Designing an antibody Fv against an archaeal DUF59 protein

The surface that the starting antibody covered was made mostly of loops, with exposed proline, phenylalanine and leucine side chains bordered by glutamates and a lysine. It belonged to a DUF59 domain-containing protein from a Candidatus Bathyarchaeota archaeon. All the structures and binding effects described here came from computation, and none from measurement.

The target sequence was: MFLQTRWFEAYRQEYMRPEKNMRGGEESMSMEYDVLSKAREAASGVVDPEIGLTLGELNLIKDVRREDDSIVVEFIATTPFCPLGEVLALMVRDAVKEAVKGEKVLVYIRKHLNEEGINERVNRDQ

The starting Fv was: VH: EVKLVESGGGLVQPGGSLRLACATSGFDFDSYVMSWVRQPPGKALEWLGFILSSSSGSTTEYSASVKGRFTISRDNSQSSLYLQMNTLRAEDSATYYCARFDVDVYYELKYWGQGTLVTVSA VL: DIVMTQSPSSLAVSAGEKVTMNCKSSQSFYFKFYKKYDLAWYQQKPGQSPKLLIYWASTRASGVPDRFTGSGSGTDFALTISSVQAEDLAVYYCKQKYSLITFGGGTKLEIK

The predicted pose of the binder on its target:
């Protein structure tokens, strides 16, 4: 458990800065900001079943953005060898789809040895 | 046929630098995670680090013993893996192997090169 | 870092004998939801590169003879060769991949 935490701490330091600034200082919410905020909240609430903490608590949500007609969510694997990487990506996808009903959702796991295969399968049939 | 061929080994003085190469063929190099492993003469295997596929941003991880001194890189146009070794020490003397992780054996090192010998000696 | 300790460091047996060699980790590394240990065994014959034998503690890689069996749980793992053959002369390494990657010190097997 705590050795996975060391890997999380390393990934946290590398990837955990971009999201604080999106919400500061804006006087009005756009519909786009509301959609992206709901997507981020949903992704952040997904629990890693091996660790028992949310991806938000682990600071593993790398980015949430609009690309063309899709909501894109990127998150970082808890370890490069995580055997549940695809399960987590599917959980993120399903949670975000529920939260932003009607949006096309693409989910990408990063820092995983099978990242390419997982991302292809998770985003298939959209 | 999968092939991995290391090169660039030789004699170097302490504090020196050396760049190893691993030429690959017989597979789509861009799509594979690669690793370096060393073995001092008569001693155990030691994992040094890995580098993710290009689609994963070629992210690297290192063992504590070499972090900060060694750099793994890849050149997909040449289907080649590299190990830049700086600030070499006598304890870095070893045969250096490149190896490929394979999904079908749950990311174990299924294919290995023949190794290249590095000797760090005054 | 997880330290992998192998024992014995070497042993010699006659062909046809059963051999068990041990690998002990400094920490448990069980994937509790997946119910598996990310532990592998490698064989290195004299003058050759290592070859994968076992992954997931007990799963034989393709082409590995049935006489090789991986077992164990917790922090204690074993590789058993049920009837040693002359070609099994090698050093055997265990390796964990739960927290980065570390190899054990190896067990050298000689055939009398």
């Amino acid at each position: 458990m705590f050795l996975q935490t060391r890997w999380f701490e390393a990934y946290r330091q590398e990837y955990m800065r971009p999201e604080k600034n999106m919400r500061g200082g804006e006087e009005s919410m756009s519909m786009e900001y509301d959609v992206l905020s709901k997507a981020r909240e949903a992704a952040s609430g997904v629990v890693d079943p091996e660790i028992g903490l949310t991806l938000g608590e682990l600071n593993l949500i790398k980015d949430v953005r609009r690309e063309d007609d899709s909501i894109v969510v990127e998150f970082i694997a808890t370890t490069p060898f995580c055997p549940l990487g695809e399960v987590l990506a599917l959980m993120v996808r399903d949670a975000v789809k529920e939260a932003v009903k009607g949006e096309k959702v693409l989910v990408y796991i990063r820092k995983h040895l099978n990242e390419e295969g997982i991302n292809e399968r998770v985003n298939r049939d959209q | 046929e999968v092939k991995l061929v290391e090169s660039g080994g030789g004699l170097v003085q302490p504090g020196g630098s050396l760049r190893l190469a691993c030429a690959t063929s017989g597979f789509d190099f861009d799509s594979y995670v690669m690793s370096w492993v060393r073995q001092p003469p008569g001693k155990a295997l030691e994992w040094l680090g890995f580098i993710l596929s290009s689609s994963s941003g070629s992210t690297t991880e290192y063992s504590a013993s070499v972090k900060g001194r060694f750099t793994i890189s890849r050149d997909n146009s040449q289907s080649s893996l590299y190990l830049q070794m700086n600030t070499l020490r006598a304890e870095d003397s070893a045969t250096y192997y490149c190896a490929r992780f394979d999904v079908d054996v749950y990311y174990e090192l299924k294919y290995w090169g023949q190794g290249t010998l590095v000797t760090v000696s005054a | 870092d997880i330290v992998m300790t192998q024992s014995p460091s070497s042993l010699a047996v006659s062909a046809g004998e059963k051999v068990t060699m041990n690998c002990k980790s400094s920490q448990s590394f069980y994937f509790k939801f997946y119910k598996k240990y990310d532990l592998a065994w490698y064989q290195q014959k004299p003058g050759q590169s290592p070859k994968l034998l076992i992954y997931w503690a007990s799963t034989r890689a393709s082409g590995v003879p049935d006489r090789f069996t991986g077992s164990g749980s917790g922090t204690d793992f074993a590789l058993t060769i049920s009837s040693v053959q002359a070609e099994d002369l090698a050093v055997y390494y265990c390796k964990q991949k739960y927290s980065l990657i570390t190899f054990g010190g190896g067990t050298k097997l000689e055939i009398k």

Residues were numbered sequentially along each chain, without an antibody numbering scheme. At the start, heavy-chain Val33, Leu52, Phe101 and Tyr107 surrounded target Leu113, and both chains met at target Phe81. Light-chain CDR-L1 lay over target Pro83 and Leu84 and made backbone hydrogen bonds to Glu50. Each design was compared with the parent sequence, meaning the best one up to that point.

We began with light-chain S99N, and predicted binding was essentially unchanged. This CDR-L3 serine had no consistent contact with the target, whereas the longer asparagine reached target Leu3. A polar amide probably gained little from resting against a leucine, and the mutation was left behind.

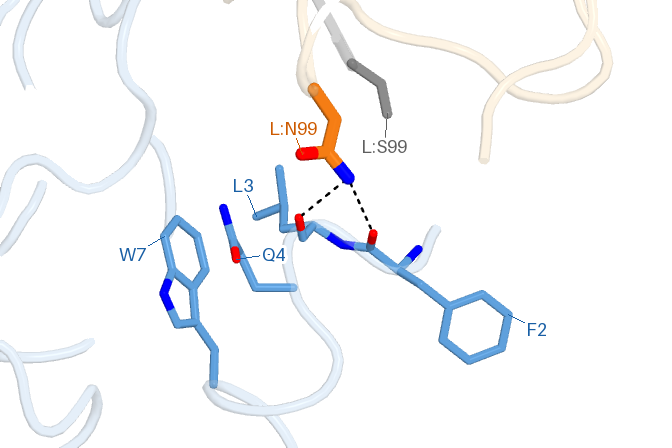
Light-chain S99N is shown with the old side chain in gray, the new one in orange, and target Phe2, Leu3, Gln4 and Trp7 in blue. In every panel, a dashed line is a polar contact in that particular model; the text counts only contacts that most of the models share.

Heavy-chain G57D, in CDR-H2, was predicted to bind more tightly. Neither glycine nor aspartate held a lasting contact with the target, so direct contacts did not explain the gain. Elsewhere, heavy-chain Trp47 and Phe50 now met target Trp7, and Phe50 also reached Phe8, while contacts with target Phe81, Asn114 and Glu115 were lost. Replacing a flexible glycine may have favored a different loop shape. This design became the parent sequence.

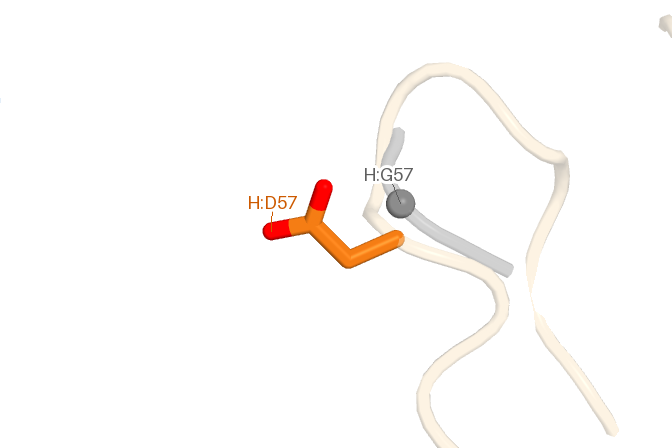
Heavy-chain G57D is shown with no target residue near enough to draw.

With heavy-chain V33A, in CDR-H1, predicted binding improved. Alanine still touched target Leu113, as valine had. Light-chain Lys97 gained a backbone hydrogen bond to target Trp7, although heavy-chain contacts with target Phe8 fell away. With several large side chains already around Leu113, a small, unbranched one may have let it settle more comfortably. The mutation was carried forward alongside G57D.

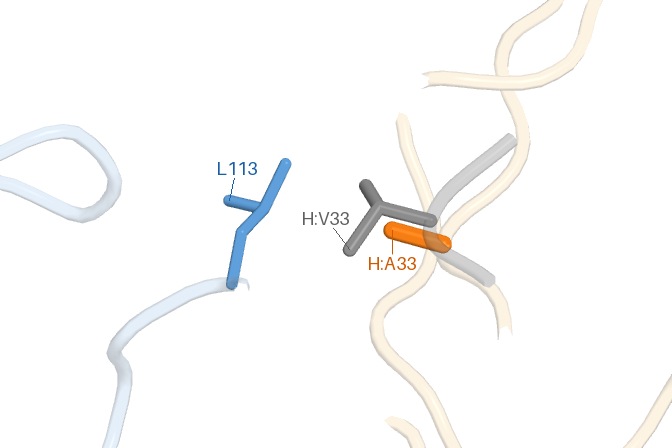
Heavy-chain V33A is shown beside target Leu113.

Heavy-chain F50L had a roughly neutral predicted effect. The CDR-H2 phenylalanine had spanned target Trp7, Pro80 and Phe81, and leucine kept only Trp7. Meanwhile, heavy-chain Leu52 and Glu61 picked up contacts with target Phe8, which perhaps made up for the missing ring. The parent sequence kept its phenylalanine.

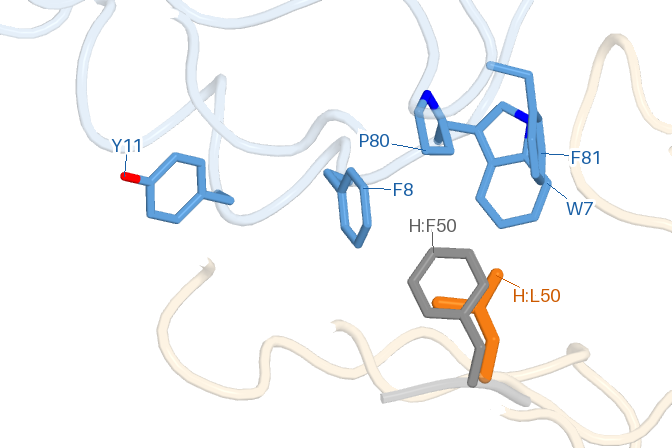
Heavy-chain F50L is shown among target Trp7, Phe8, Tyr11, Pro80 and Phe81.

The design with heavy-chain Y107N was far less likely to bind, by the model. In the parent sequence, this CDR-H3 tyrosine lay against target Phe81, His112, Leu113 and Asn114, bridging two loops. With asparagine, the antibody could not be placed reliably, so there were no new contacts to read. A short polar side chain presumably could not replace such a broad aromatic surface, and the mutation was dropped.

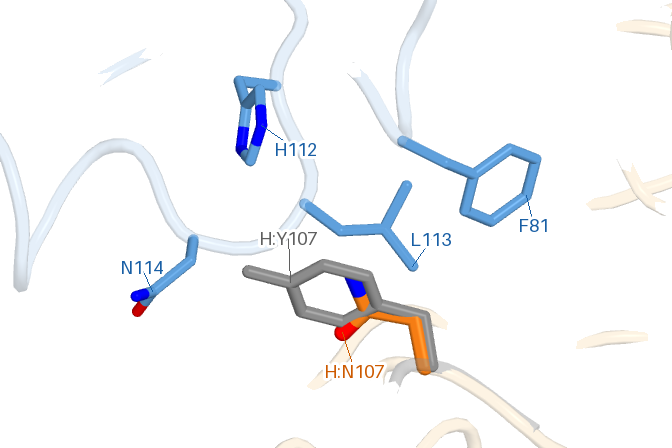
Heavy-chain Y107N is laid onto the parent's pose, beside target Phe81, His112, Leu113 and Asn114.

At the same position, heavy-chain Y107L was predicted to bind more weakly than the parent sequence. Leucine held on to target Leu113 alone, and heavy-chain Trp47 and Phe50 lost target Trp7. The loss was smaller than with asparagine, suggesting that a hydrophobic side chain did part of the job but that spanning both loops took the reach of a ring. Tyrosine stayed.

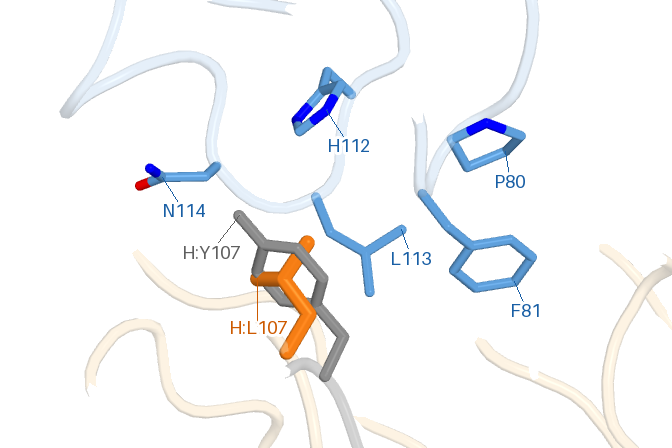
Heavy-chain Y107L is shown with target Pro80, Phe81, His112, Leu113 and Asn114.

Light-chain L100K, in CDR-L3, reduced predicted binding. Leucine had rested against target Arg6 and Trp7, while lysine only grazed Phe81. Heavy-chain Trp47, Phe50 and Glu61 also lost their hold on Trp7. A positive charge was probably unwelcome beside an arginine, and it may have disturbed the nonpolar cluster around the tryptophan. Leucine was retained.

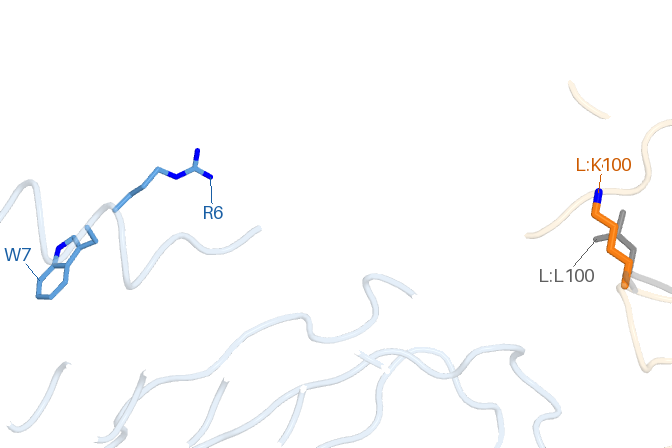
Light-chain L100K is shown next to target Arg6 and Trp7.

For heavy-chain A33V + light-chain K97V, the predicted effect was negative. Both positions kept their contacts, the first with target Leu113 and the second, in CDR-L3, with target Phe81 and, through its backbone, Trp7. However, heavy-chain Leu52 lost target Leu113, and light-chain Phe31 lost target Glu50. Undoing the earlier alanine gain plausibly contributed, but the effect of K97V could not be separated out. Neither mutation was kept.

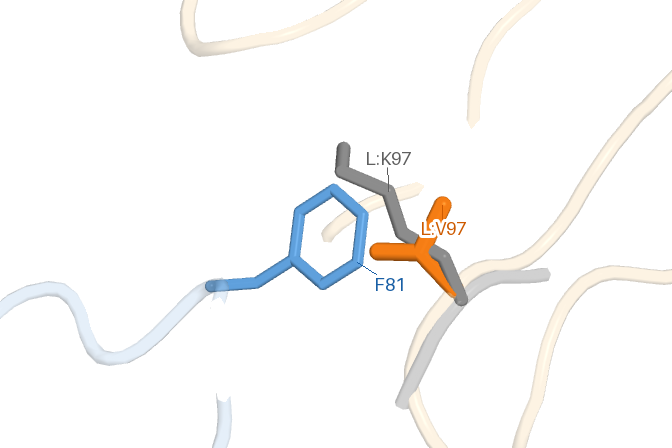
Light-chain K97V is shown against target Phe81.

Light-chain F33P left predicted binding about where it was. This CDR-L1 phenylalanine had touched target Pro49 and Leu84 and made a backbone hydrogen bond to Glu50. Proline, which has no backbone amide hydrogen, lost that bond but sat against Glu50 and Leu84. Light-chain Lys32 also let go of Glu50, while light-chain Phe31 gained Leu84. New packing may have offset the lost bonds, and the parent sequence stood.

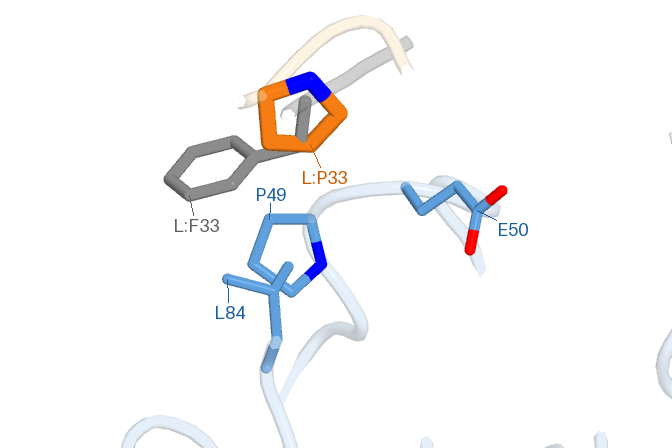
Light-chain F33P is shown with target Pro49, Glu50 and Leu84.

In the same loop, light-chain Y30D sharply reduced predicted binding. The tyrosine had only brushed target Glu50, yet the aspartate design gave no trustworthy bound arrangement. So slight a contact did not explain so large a loss. The ring may have supported the shape of CDR-L1, or the new negative charge may have been repelled by Glu50. The mutation was discarded.

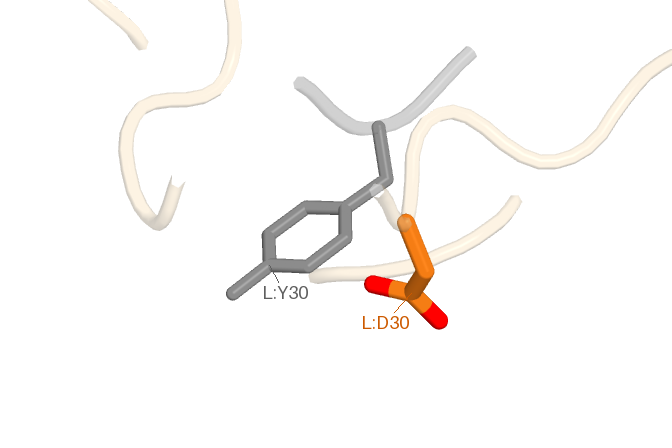
Light-chain Y30D is laid onto the parent's pose, with no target residue close enough to draw.

Heavy-chain D57A made the antibody less likely to bind, by the model. Although the aspartate had no steady partner when it first appeared, in the current parent sequence it formed a salt bridge with target Lys111. Alanine made no lasting contact, and the hydrogen bond from heavy-chain Thr59 to that lysine disappeared too. This suggested that the carboxylate itself was useful, beyond simply replacing glycine. Aspartate remained.

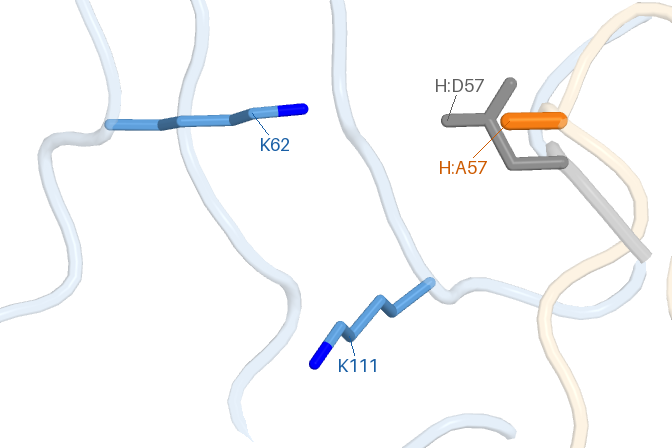
Heavy-chain D57A is shown with target Lys62 and Lys111.

The design with heavy-chain Y106Q + light-chain F31Y was predicted to bind more tightly. In CDR-H3, tyrosine had hydrogen-bonded to the backbone of target Phe81 and leaned on Pro83, and glutamine merely skimmed both. In CDR-L1, the new tyrosine kept the phenylalanine's contacts with target Glu50 and Pro83, and nearby light-chain Phe33 reached target Val87. A hydroxyl may have suited this partly polar edge, but the contacts gave no clear explanation, and neither mutation could be credited alone. Both entered the parent sequence.

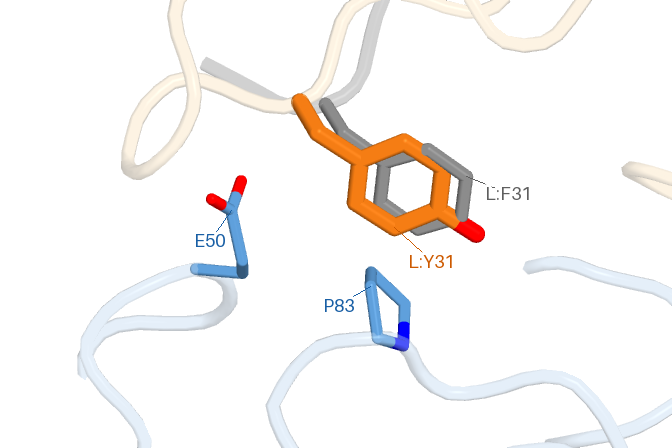
Light-chain F31Y is shown beside target Glu50 and Pro83.

Heavy-chain Q106I + light-chain S99D made no appreciable difference to predicted binding. Isoleucine had no steady contact where glutamine had made faint ones. Aspartate kept the hydrogen bond that serine by now made to the backbone of target Arg6, touched Thr5, and added a salt bridge to Arg6. An exposed ion pair often gains little because both charges must shed water, though the two mutations could also have cancelled out. The pair was set aside.

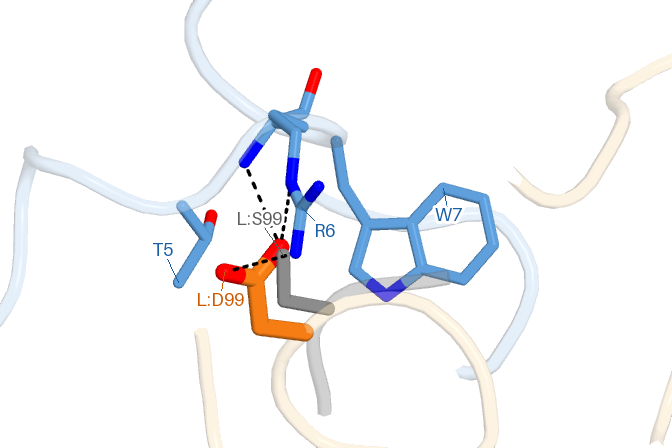
Light-chain S99D is shown with target Thr5, Arg6 and Trp7.

Light-chain S99N was then tried on this newer parent sequence, and the predicted effect was again neutral. Asparagine preserved the hydrogen bond to the backbone of target Arg6 and added contact with Thr5. The position seemed to accept small polar side chains without much preference, and serine stayed.

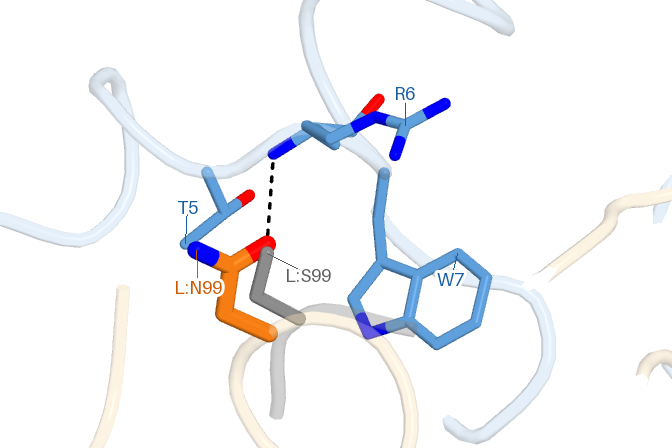
Light-chain S99N is shown alongside target Thr5, Arg6 and Trp7.

With heavy-chain S56Q + light-chain F33Y, predicted binding improved. The CDR-H2 serine had hydrogen-bonded to target Glu115. The longer glutamine kept that bond, lay against Glu115 and also bonded to the backbone of His112. In CDR-L1, tyrosine retained the contacts with target Glu50, Leu84 and Val87 but gave up Pro49. Heavy-chain Phe50, Thr59 and Glu61 also engaged target Phe8. Glutamine's reach offered a plausible explanation, but neither mutation was tested alone. Both were kept.

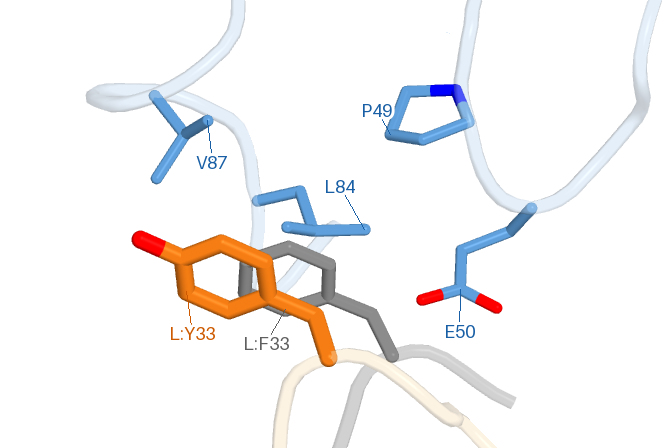
Light-chain F33Y is shown with target Pro49, Glu50, Leu84 and Val87.

That design was the best overall, and by the model it was far more likely to bind than the start, with a confidently predicted interface. It carried heavy-chain V33A + S56Q + G57D + Y106Q and light-chain F31Y + F33Y.

Its sequence was: VH: EVKLVESGGGLVQPGGSLRLACATSGFDFDSYAMSWVRQPPGKALEWLGFILSSSQDSTTEYSASVKGRFTISRDNSQSSLYLQMNTLRAEDSATYYCARFDVDVQYELKYWGQGTLVTVSA VL: DIVMTQSPSSLAVSAGEKVTMNCKSSQSFYYKYYKKYDLAWYQQKPGQSPKLLIYWASTRASGVPDRFTGSGSGTDFALTISSVQAEDLAVYYCKQKYSLITFGGGTKLEIK

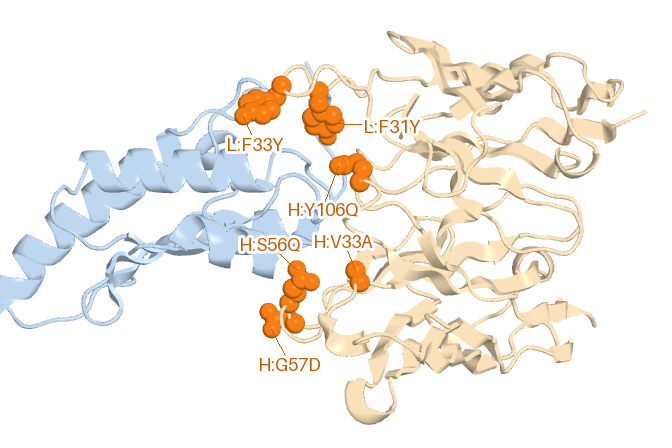
The whole final complex is shown with the target in pale blue, the binder in pale orange, and the side chains that differ from the start as orange spheres.

So what did this target want from a binder? The predictions favored a hydrophobic center over target Phe81 and Leu113, with aromatic heavy-chain Tyr107 spanning both, Phe101 beside it and a small alanine at heavy-chain position 33. They also favored a nonpolar seat for target Trp7, formed by light-chain Leu100 and heavy-chain Trp47 and Phe50, where leucine could stand in for that phenylalanine.

Around this center, the predictions favored an acidic heavy-chain residue 57 near target Lys111. As members of pairs, they favored glutamines at heavy-chain positions 56 and 106, and tyrosines at light-chain positions 31 and 33 over target Glu50, Pro83 and Leu84. Extra contacts at light-chain position 99 brought no evident predicted gain. The changes to avoid, by the model, were losing the ring at heavy-chain position 107, removing the charge at heavy-chain position 57, placing lysine at light-chain position 100, and putting aspartate in place of light-chain Tyr30, however little that tyrosine touched the target.